The target is ATPase P, a bacterial protein, and the sequence here may be just one domain of it.

Target sequence: MDSEYEGIRVEIPGREPLVLSQLLLDFTGTLSCDGVLTPGLSQRLKALGQKLRITVLTADTFGTAAGQLEGLPLQLHLIETGYDKAVFLSGLNSSETAAVGNGRNDVEMVREAALGIAVIGPEACAAELISAAKIVCHDAVAALDLLLNPLRIKATLRD

Starting minibinder sequence: VTVSELKRQRFQAVLNYDAKNNVILREYLALARSGEDNEAEKARLRREKRRLLRKFKREMRVFQKAIREAARAQ

Co-folded model of the target and the binder:
């Protein structure tokens, strides 16, 4: 497995521990609103990139997402369809991956991830995604803060 | 070949894809910053990126099938 990253381990009473080494993020509507990266995410992505291998998925060719994410410790992948997101997840070992999205095309990715997170955010969240997720957050900042403060994950998911 | 080894090879394929994708991204950003009219070169990079994605998706389908078959045999 990729040993470059410290990882995040969460002991959840009554459940298998979460052992995360990867983070898979949708860009449009999740990290951004109207194509603009949400304020505060860059510093959180820098901090998380020390712990997890981060991949951001976008249908944007090279324009908006690439420029705004430049210099951050992450990989940016072009996709064509929502199904492509699940394909990338399968390659990253879904049992060690947290995934964050907001749209209906994120449902397969979020459902299959070890920690699927739905973000409501300013561009709304698909109702089906909320059903598929393990945690629902008000926005991407809150979602990344869960990972930076893993005891919040324990508190949310424990019996 | 074991399920564990196939999963390791699959992850290596992701890393290989990342490396090639990063080269294309760096070239595109350099062109965008130059201020020069280089649309033909940008179009070439877009085509290369799409070709790379299609190849990657085929590889992932092959791995997924192989892993399912190996899991049944074990």
């Amino acid at each position: 497995m990729d040993s470059e990253y410290e990882g995040i381990r969460v002991e959840i009473p009554g459940r298998e521990p979460l052992v995360l080494s990867q983070l898979l993020l949708d860009f449009t509507g999740t990290l951004s609103c109207d194509g603009v990266l949400t304020p505060g995410l860059s510093q959180r992505l820098k901090a998380l990139g020390q712990k997890l291998r981060i991949t951001v998925l976008t249908a944007d060719t090279f324009g908006t997402a690439a420029g705004q994410l430049e210099g951050l410790p992450l990989q940016l992948h072009l996709i064509e369809t929502g199904y492509d997101k699940a394909v990338f997840l399968s390659g990253l070992n879904s049992s060690e991956t947290a995934a964050v999205g907001n749209g209906r095309n994120d449902v397969e990715m979020v459902r299959e991830a070890a920690l699927g997170i739905a973000v409501i955010g300013p561009e709304a969240c698909a109702a089906e995604l909320i059903s598929a997720a393990k945690i629902v957050c008000h926005d991407a900042v809150a979602a990344l803060d869960l990972l930076l403060n893993p005891l919040r994950i324990k508190a949310t998911l424990r019996d | 070949v074991t399920v564990s080894e196939l999963k390791r090879q699959r992850f290596q394929a992701v890393l290989n894809y990342d490396a090639k994708n990063n080269v294309i991204l760096r070239e595109y950003l350099a062109l965008a910053r130059s201020g020069e009219d280089n649309e033909a070169e940008k179009a070439r990079l877009r085509r290369e990126k799409r070709r790379l994605l299609r190849k990657f998706k085929r590889e992932m389908r092959v791995f997924q099938k192989a892993i399912r078959e190996a899991a049944r045999a074990q």

All structures and binding changes described here are computational predictions rather than measurements.

## Variant 1: R10D+Y28F+L53F

The interaction between the target and the R10D+Y28F+L53F variant is predicted to suffer greatly. In the starting binder, R10 hydrogen-bonds to the backbone of target S90, Y28 lies against target F62, and L53 meets target I79, E80 and F88. The variant cannot be placed reliably on the target, and no single substitution can be blamed. The starting design remains the parent sequence, on which new variants are built.

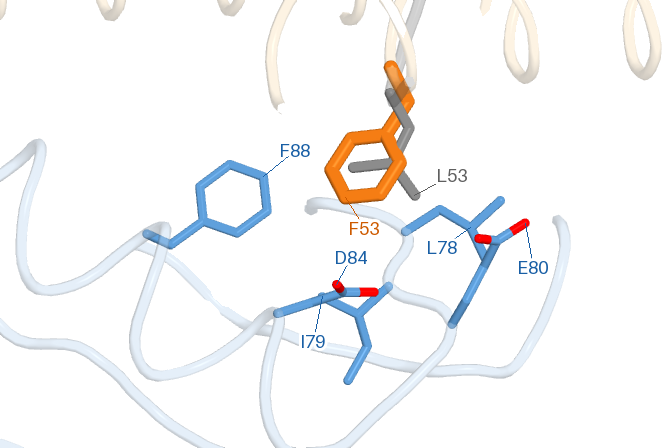
L53F overlaid on the parent pose near target I79, E80 and F88, with the old side chain gray, the new one orange and target residues blue. In every panel, a dashed line is a polar contact in that particular model; the description keeps to bonds found in a majority of the models.

## Variant 2: Y28I+R33E+F56M

In silico, Y28I+R33E+F56M should sharply lower affinity for the target. It removes the binder rings that rest on target F62 and F88, and turns the salt-bridge partner of target E70 into another acid. Lost packing and charge repulsion are both plausible causes, but no dependable bound structure emerges to distinguish them.

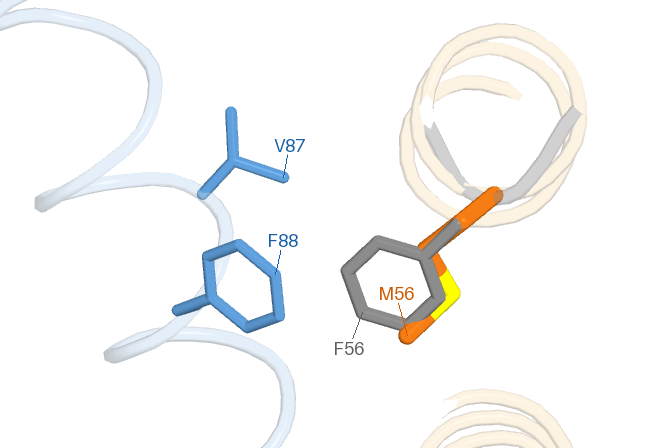
F56M overlaid on the parent pose, beside target V87 and F88.

## Variant 3: M60L

The modeled complex suggests that M60L, versus the parent sequence, loosens binding. Either side chain reaches target V87 from the binder's second helix, while distant binder L25 loses its contact with target L76. Flexible methionine may fit better than branched leucine, though the local contacts do not explain the loss.

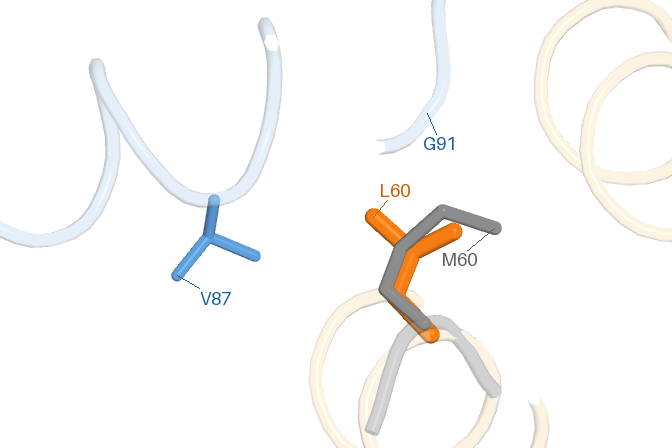
M60L with target V87 and G91.

## Variant 4: Y17F+A32D+K49S

With Y17F+A32D+K49S, interaction with the target is expected to be disfavored. Binder position 17 keeps target H77 but loses F88, and position 49 keeps target F62 but loses L78. Position 32 makes no lasting contact in either form. Binder N21 also gives up its hydrogen bond to the target L76 backbone, and new packing by binder D18, L53 and F56 apparently fails to compensate.

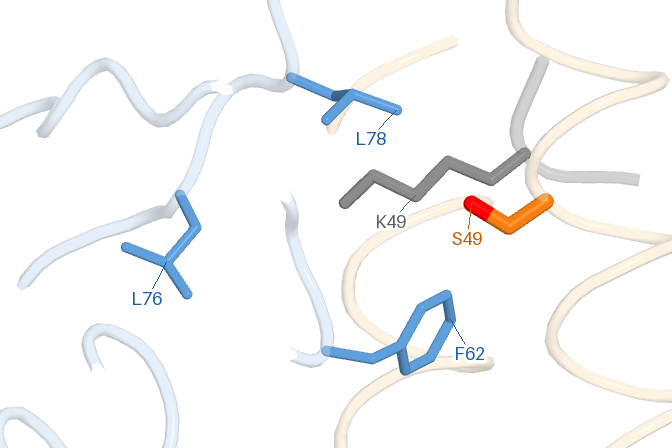
K49S with target F62, L76 and L78.

## Variant 5: F11S+Y17M+N21Y

The predicted interaction between the target and the F11S+Y17M+N21Y variant suffers badly. Along the parent's first helix, F11 touches target D2 and L92, Y17 sits against target H77 and F88, and N21 bonds to the target L76 backbone. Removing two rings and adding another elsewhere may spoil the fit of this face, although the variant's placement is too uncertain to tell.

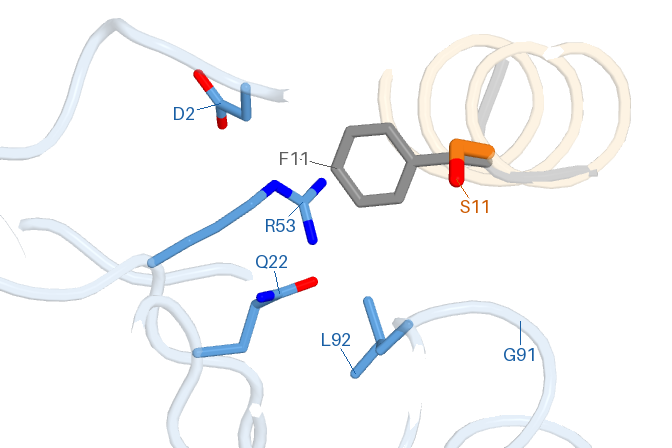
F11S overlaid on the parent pose, near target D2, Q22 and L92.

## Variant 6: N22L+L45N+M60W

By computation, N22L+L45N+M60W should greatly reduce affinity. Leucine cannot reproduce the hydrogen bond from binder N22 to target Q75, and tryptophan adds considerable bulk where binder M60 meets target V87. Binder L45 only grazes target F62. Without a credible model of the complex, the contribution of each stays unknown.

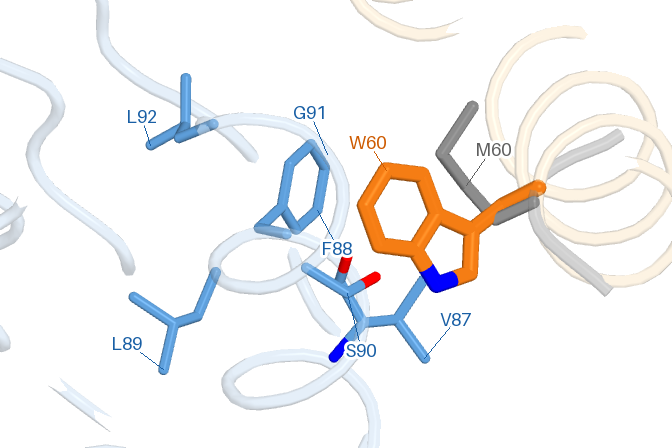
M60W overlaid on the parent pose, beside target V87 through L92.

## Variant 7: D18A+K49A+F56S

Modeling suggests that D18A+K49A+F56S binds far more loosely than the parent sequence. Binder D18 ordinarily forms a salt bridge with target R53 and a hydrogen bond with target H77. Binder K49 lies along target F62 and L78, and binder F56 against target F88. Shortening all three leaves no convincing bound arrangement, but a combined result cannot show that each substitution is harmful.

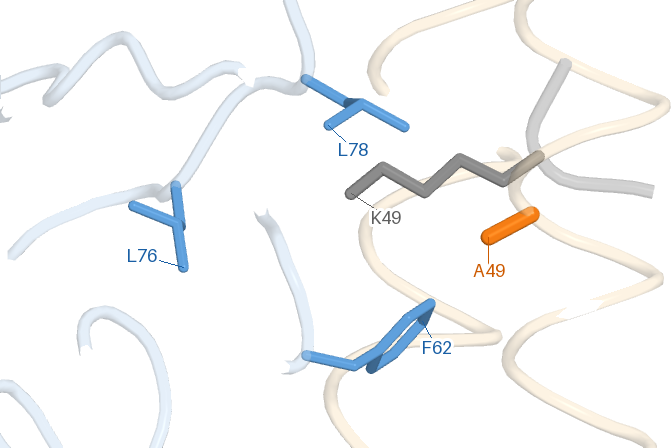
K49A with target F62, L76 and L78.

## Variant 8: L15F

With L15F, interaction with the target is predicted to be strongly disfavored. Binder L15, on the first helix, merely brushes target R53, yet phenylalanine here leaves the binder without a reliable placement. So light a contact does not explain the loss, though the site may lack room for a rigid ring.

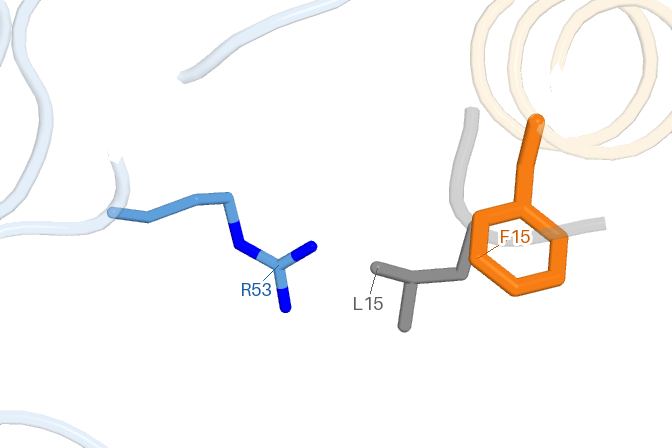
L15F beside target R53.

## Variant 9: K49A

The interaction between the target and the K49A variant is predicted to benefit greatly. Alanine, on the second helix, keeps the contact with target F62 and drops that with L78. The gains appear on the first helix, where binder N21 now touches and hydrogen-bonds to target H77, and binder Y28 bonds to the target F62 backbone.

Removing a long, charged side chain from a hydrophobic patch may let the binder settle more snugly. The same substitution was present in variant 7, which points to D18A, F56S or both as the trouble there. K49A is carried forward in the parent sequence.

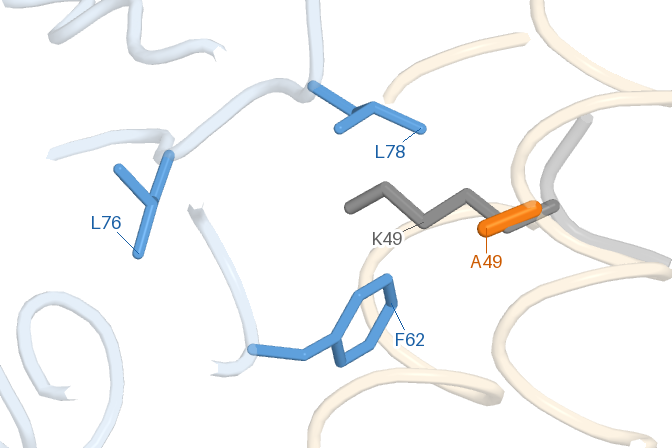
K49A beside target F62, L76 and L78.

## Variant 10: L53F

In silico, L53F should lower affinity relative to the new parent. This second-helix position keeps target I79, E80 and F88 but trades target L78 for D84. The ring thus leaves a hydrophobic neighbor for an acidic one, which may be a poorer match. A larger side chain need not pack better.

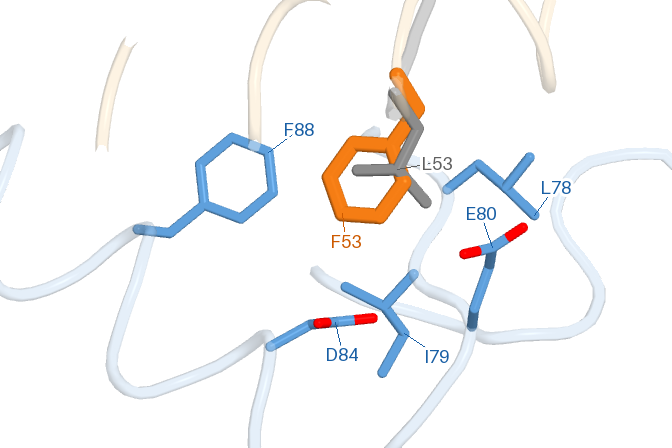
L53F among target L78, I79, E80, D84 and F88.

## Variant 11: R33Y

The modeled complex suggests that R33Y loosens binding considerably. The salt bridge from binder R33 to target E70 disappears, and tyrosine only skims target G67. Binder N21 also loses its hold on target H77. The charge pair probably anchors this end of the first helix, which would fit the result with R33E in variant 2.

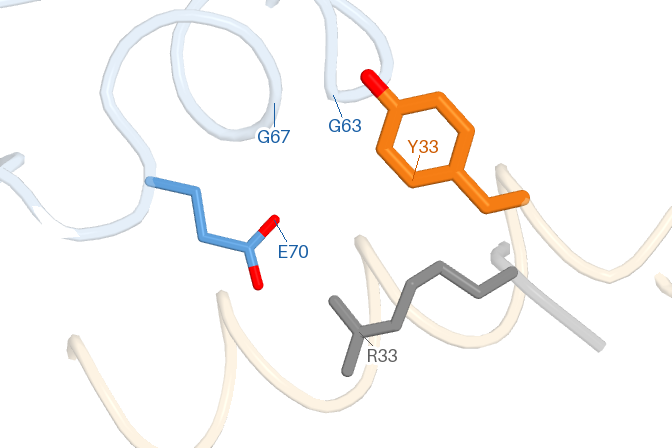
R33Y with target G63, G67 and E70.

## Variant 12: L25K+R46Y+F56W

With L25K+R46Y+F56W, interaction is expected to be heavily disfavored. In the parent, L25 and R46 both contact target F62, L25 also reaches target L76, and F56 meets target F88. The variant has no trustworthy bound structure. A charge at hydrophobic position 25 is a reasonable suspect, but either new ring could also interfere.

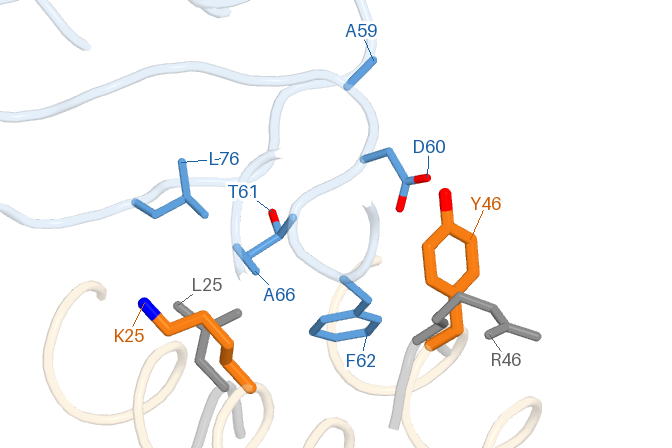
L25K+R46Y near target D60, T61, F62, A66 and L76.

## Variant 13: F11D+N21G+A40R

The computed interaction between the target and the F11D+N21G+A40R variant suffers severely. Aspartate puts a charge where binder F11 rests on target Q22 and L92. Glycine removes the side chain that bonds to target L76 and H77, and tends to destabilize helices. Binder A40 has no consistent partner, so the first two substitutions seem likelier causes, though the complex is too uncertain to confirm this.

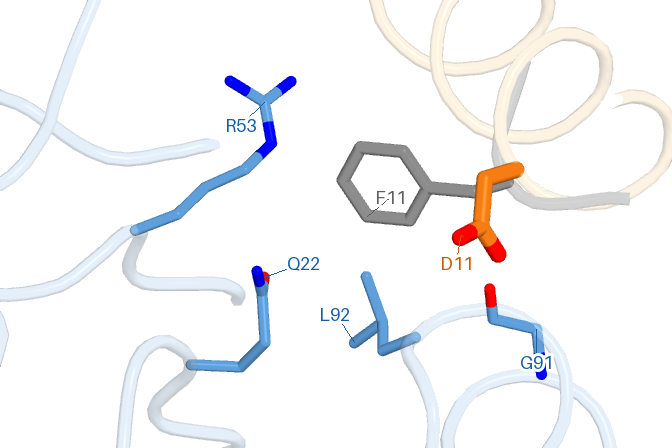
F11D overlaid on the parent pose, near target Q22, R53, G91 and L92.

## Variant 14: N21M+R46N+R50K

In silico, N21M+R46N+R50K should raise affinity for the target. Binder M21 exchanges asparagine's hydrogen bonds for packing against target F62, while still touching target H77. Where binder R46 leaned on target F62, N46 bonds to that residue's backbone and touches target T61. Binder position 50 moves from target L78 to D60, hydrogen-bonding to its backbone.

Nearby, binder Y28 shifts its backbone bond from target F62 to G63 and gains target A66. Binder A49 picks up target L78, while binder I24 and D18 lose packing on target F62 and H77, respectively. Covering the F62 ring while bonding to the surrounding loop may explain the gain, but no substitution is isolated. All three enter the parent sequence.

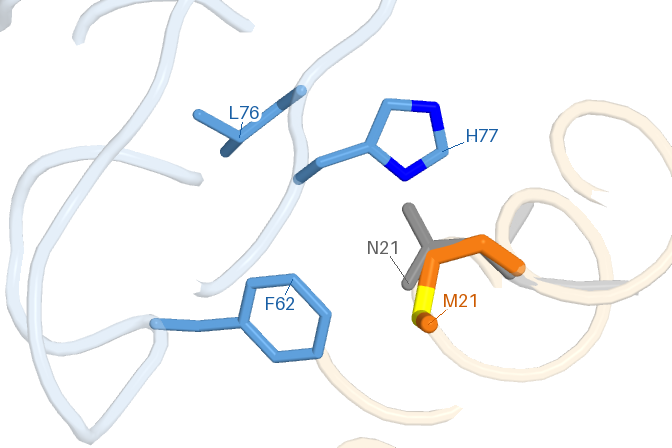
N21M with target F62, L76 and H77.

## Variant 15: K20S

The modeled complex suggests that K20S leaves binding about the same. Neither lysine nor serine makes a persistent target contact from this first-helix position, which probably explains the tolerance. The parent sequence keeps K20.

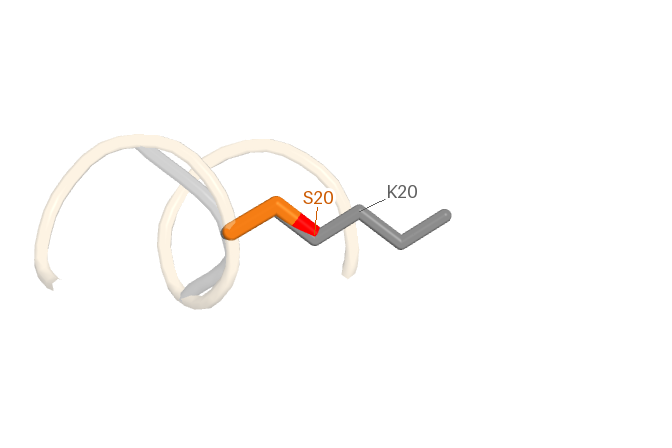
K20S, with no target residue near enough to draw.

## Variant 16: L53F

With L53F on the updated parent, interaction is predicted to be disfavored. The ring keeps target I79 and F88 but swaps target E80 for D84. Binder R54 and K57 gain contacts with target E80, the latter a salt bridge, and binder D18 regains packing on target H77. These additions apparently do not make up for the swap, and two backgrounds now suggest that leucine's shape suits the site better.

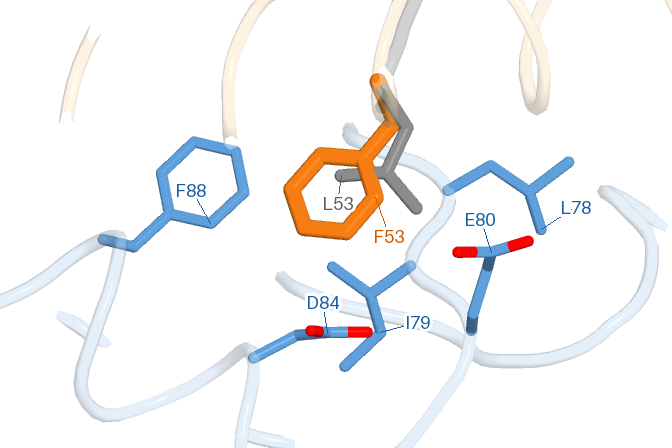
L53F with target L78, I79, E80, D84 and F88.

## Variant 17: L15D

The interaction between the target and the L15D variant is expected to suffer greatly. Aspartate replaces leucine's packing on target R53 with a salt bridge, which looks attractive locally. Farther away, however, binder Y28 loses target A66, binder A49 loses target L78, and binder K50 loses its bond to target D60. The new acid may compete with binder D18 for target R53 and shift the binder. Together with L15F, this suggests that both size and nonpolar character matter here.

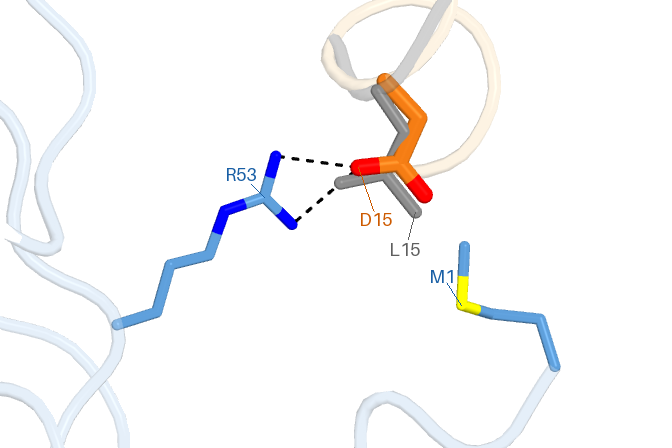
L15D with target M1 and R53.

## Variant 18: Y17L

By computation, Y17L should sharply lower affinity. Binder Y17 spans the rings of target H77 and F88, and with leucine no reliable complex emerges. Tyrosine's flat shape and full reach probably both matter, since even the phenylalanine in variant 4 loses target F88.

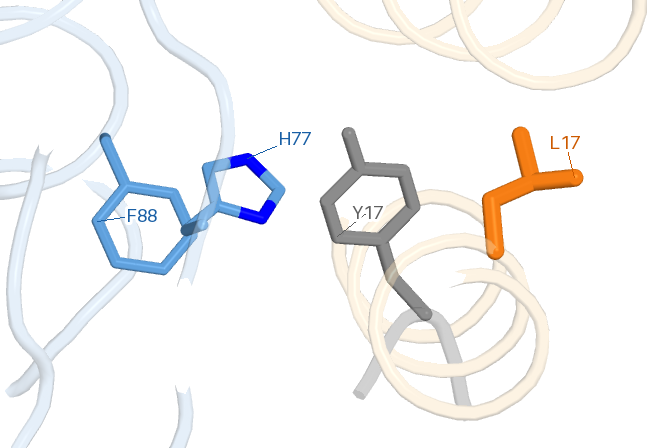
Y17L beside target H77 and F88.

## Variant 19: Y17L+L53F+A66L

Modeling suggests that Y17L+L53F+A66L, versus the parent sequence, greatly loosens binding. Binder Y17 and L53 approach target F88 from different helices, and each of their substitutions is unfavorable alone. Binder A66 has no stable target contact, and leucine there brings no evident rescue, as the variant cannot be positioned with confidence.

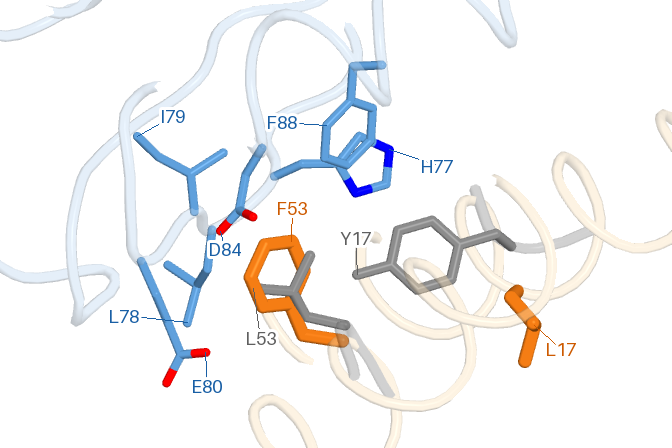
Y17L+L53F overlaid on the parent pose, near target H77, I79, E80 and F88.

## What the target wants from a binder

The best design is variant 14, which carries N21M+R46N+K49A+R50K relative to the start. It is predicted to bind far better than the starting design, with a confidently modeled interface.

Final sequence: VTVSELKRQRFQAVLNYDAKMNVILREYLALARSGEDNEAEKARLNREAKRLLRKFKREMRVFQKAIREAARAQ

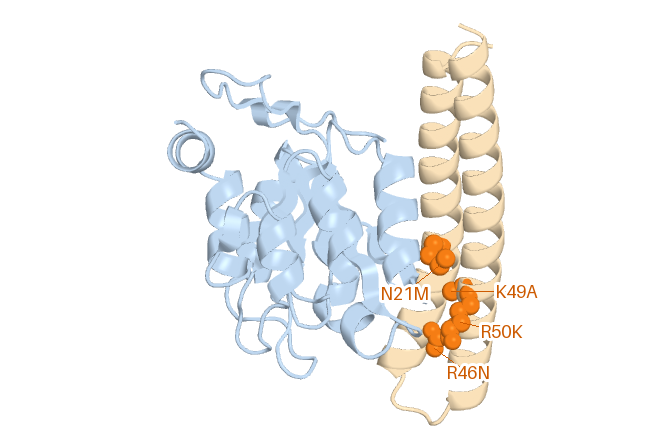
The final complex, with the target pale blue, the binder pale orange and side chains that differ from the start as orange spheres.

The predictions favor two helices that cover target F62, H77 and F88. The clearest single gain comes from a small side chain, alanine, at binder position 49 beside target F62. Around it, methionine at 21, asparagine at 46 and lysine at 50 are favored as a set, combining nonpolar packing with hydrogen bonds to the target's loop backbone.

Single substitutions also support keeping binder L15 against target R53, Y17 across target H77 and F88, and positively charged R33 opposite target E70. On the second helix, leucine is preferred to phenylalanine at 53, and methionine to leucine at 60. The binder's polar R10, D18 and N22 and its hydrophobic or aromatic F11, L25, Y28 and F56 also look worth keeping, though they are changed only in combinations.

The predictions argue against a ring or an acid at binder position 15, a shorter side chain at 17, loss of the positive charge at 33, a return to lysine at 49 and added aromatic bulk at 53. They also caution against judging a substitution by one new contact, since a salt bridge can appear while the interface as a whole is predicted to weaken.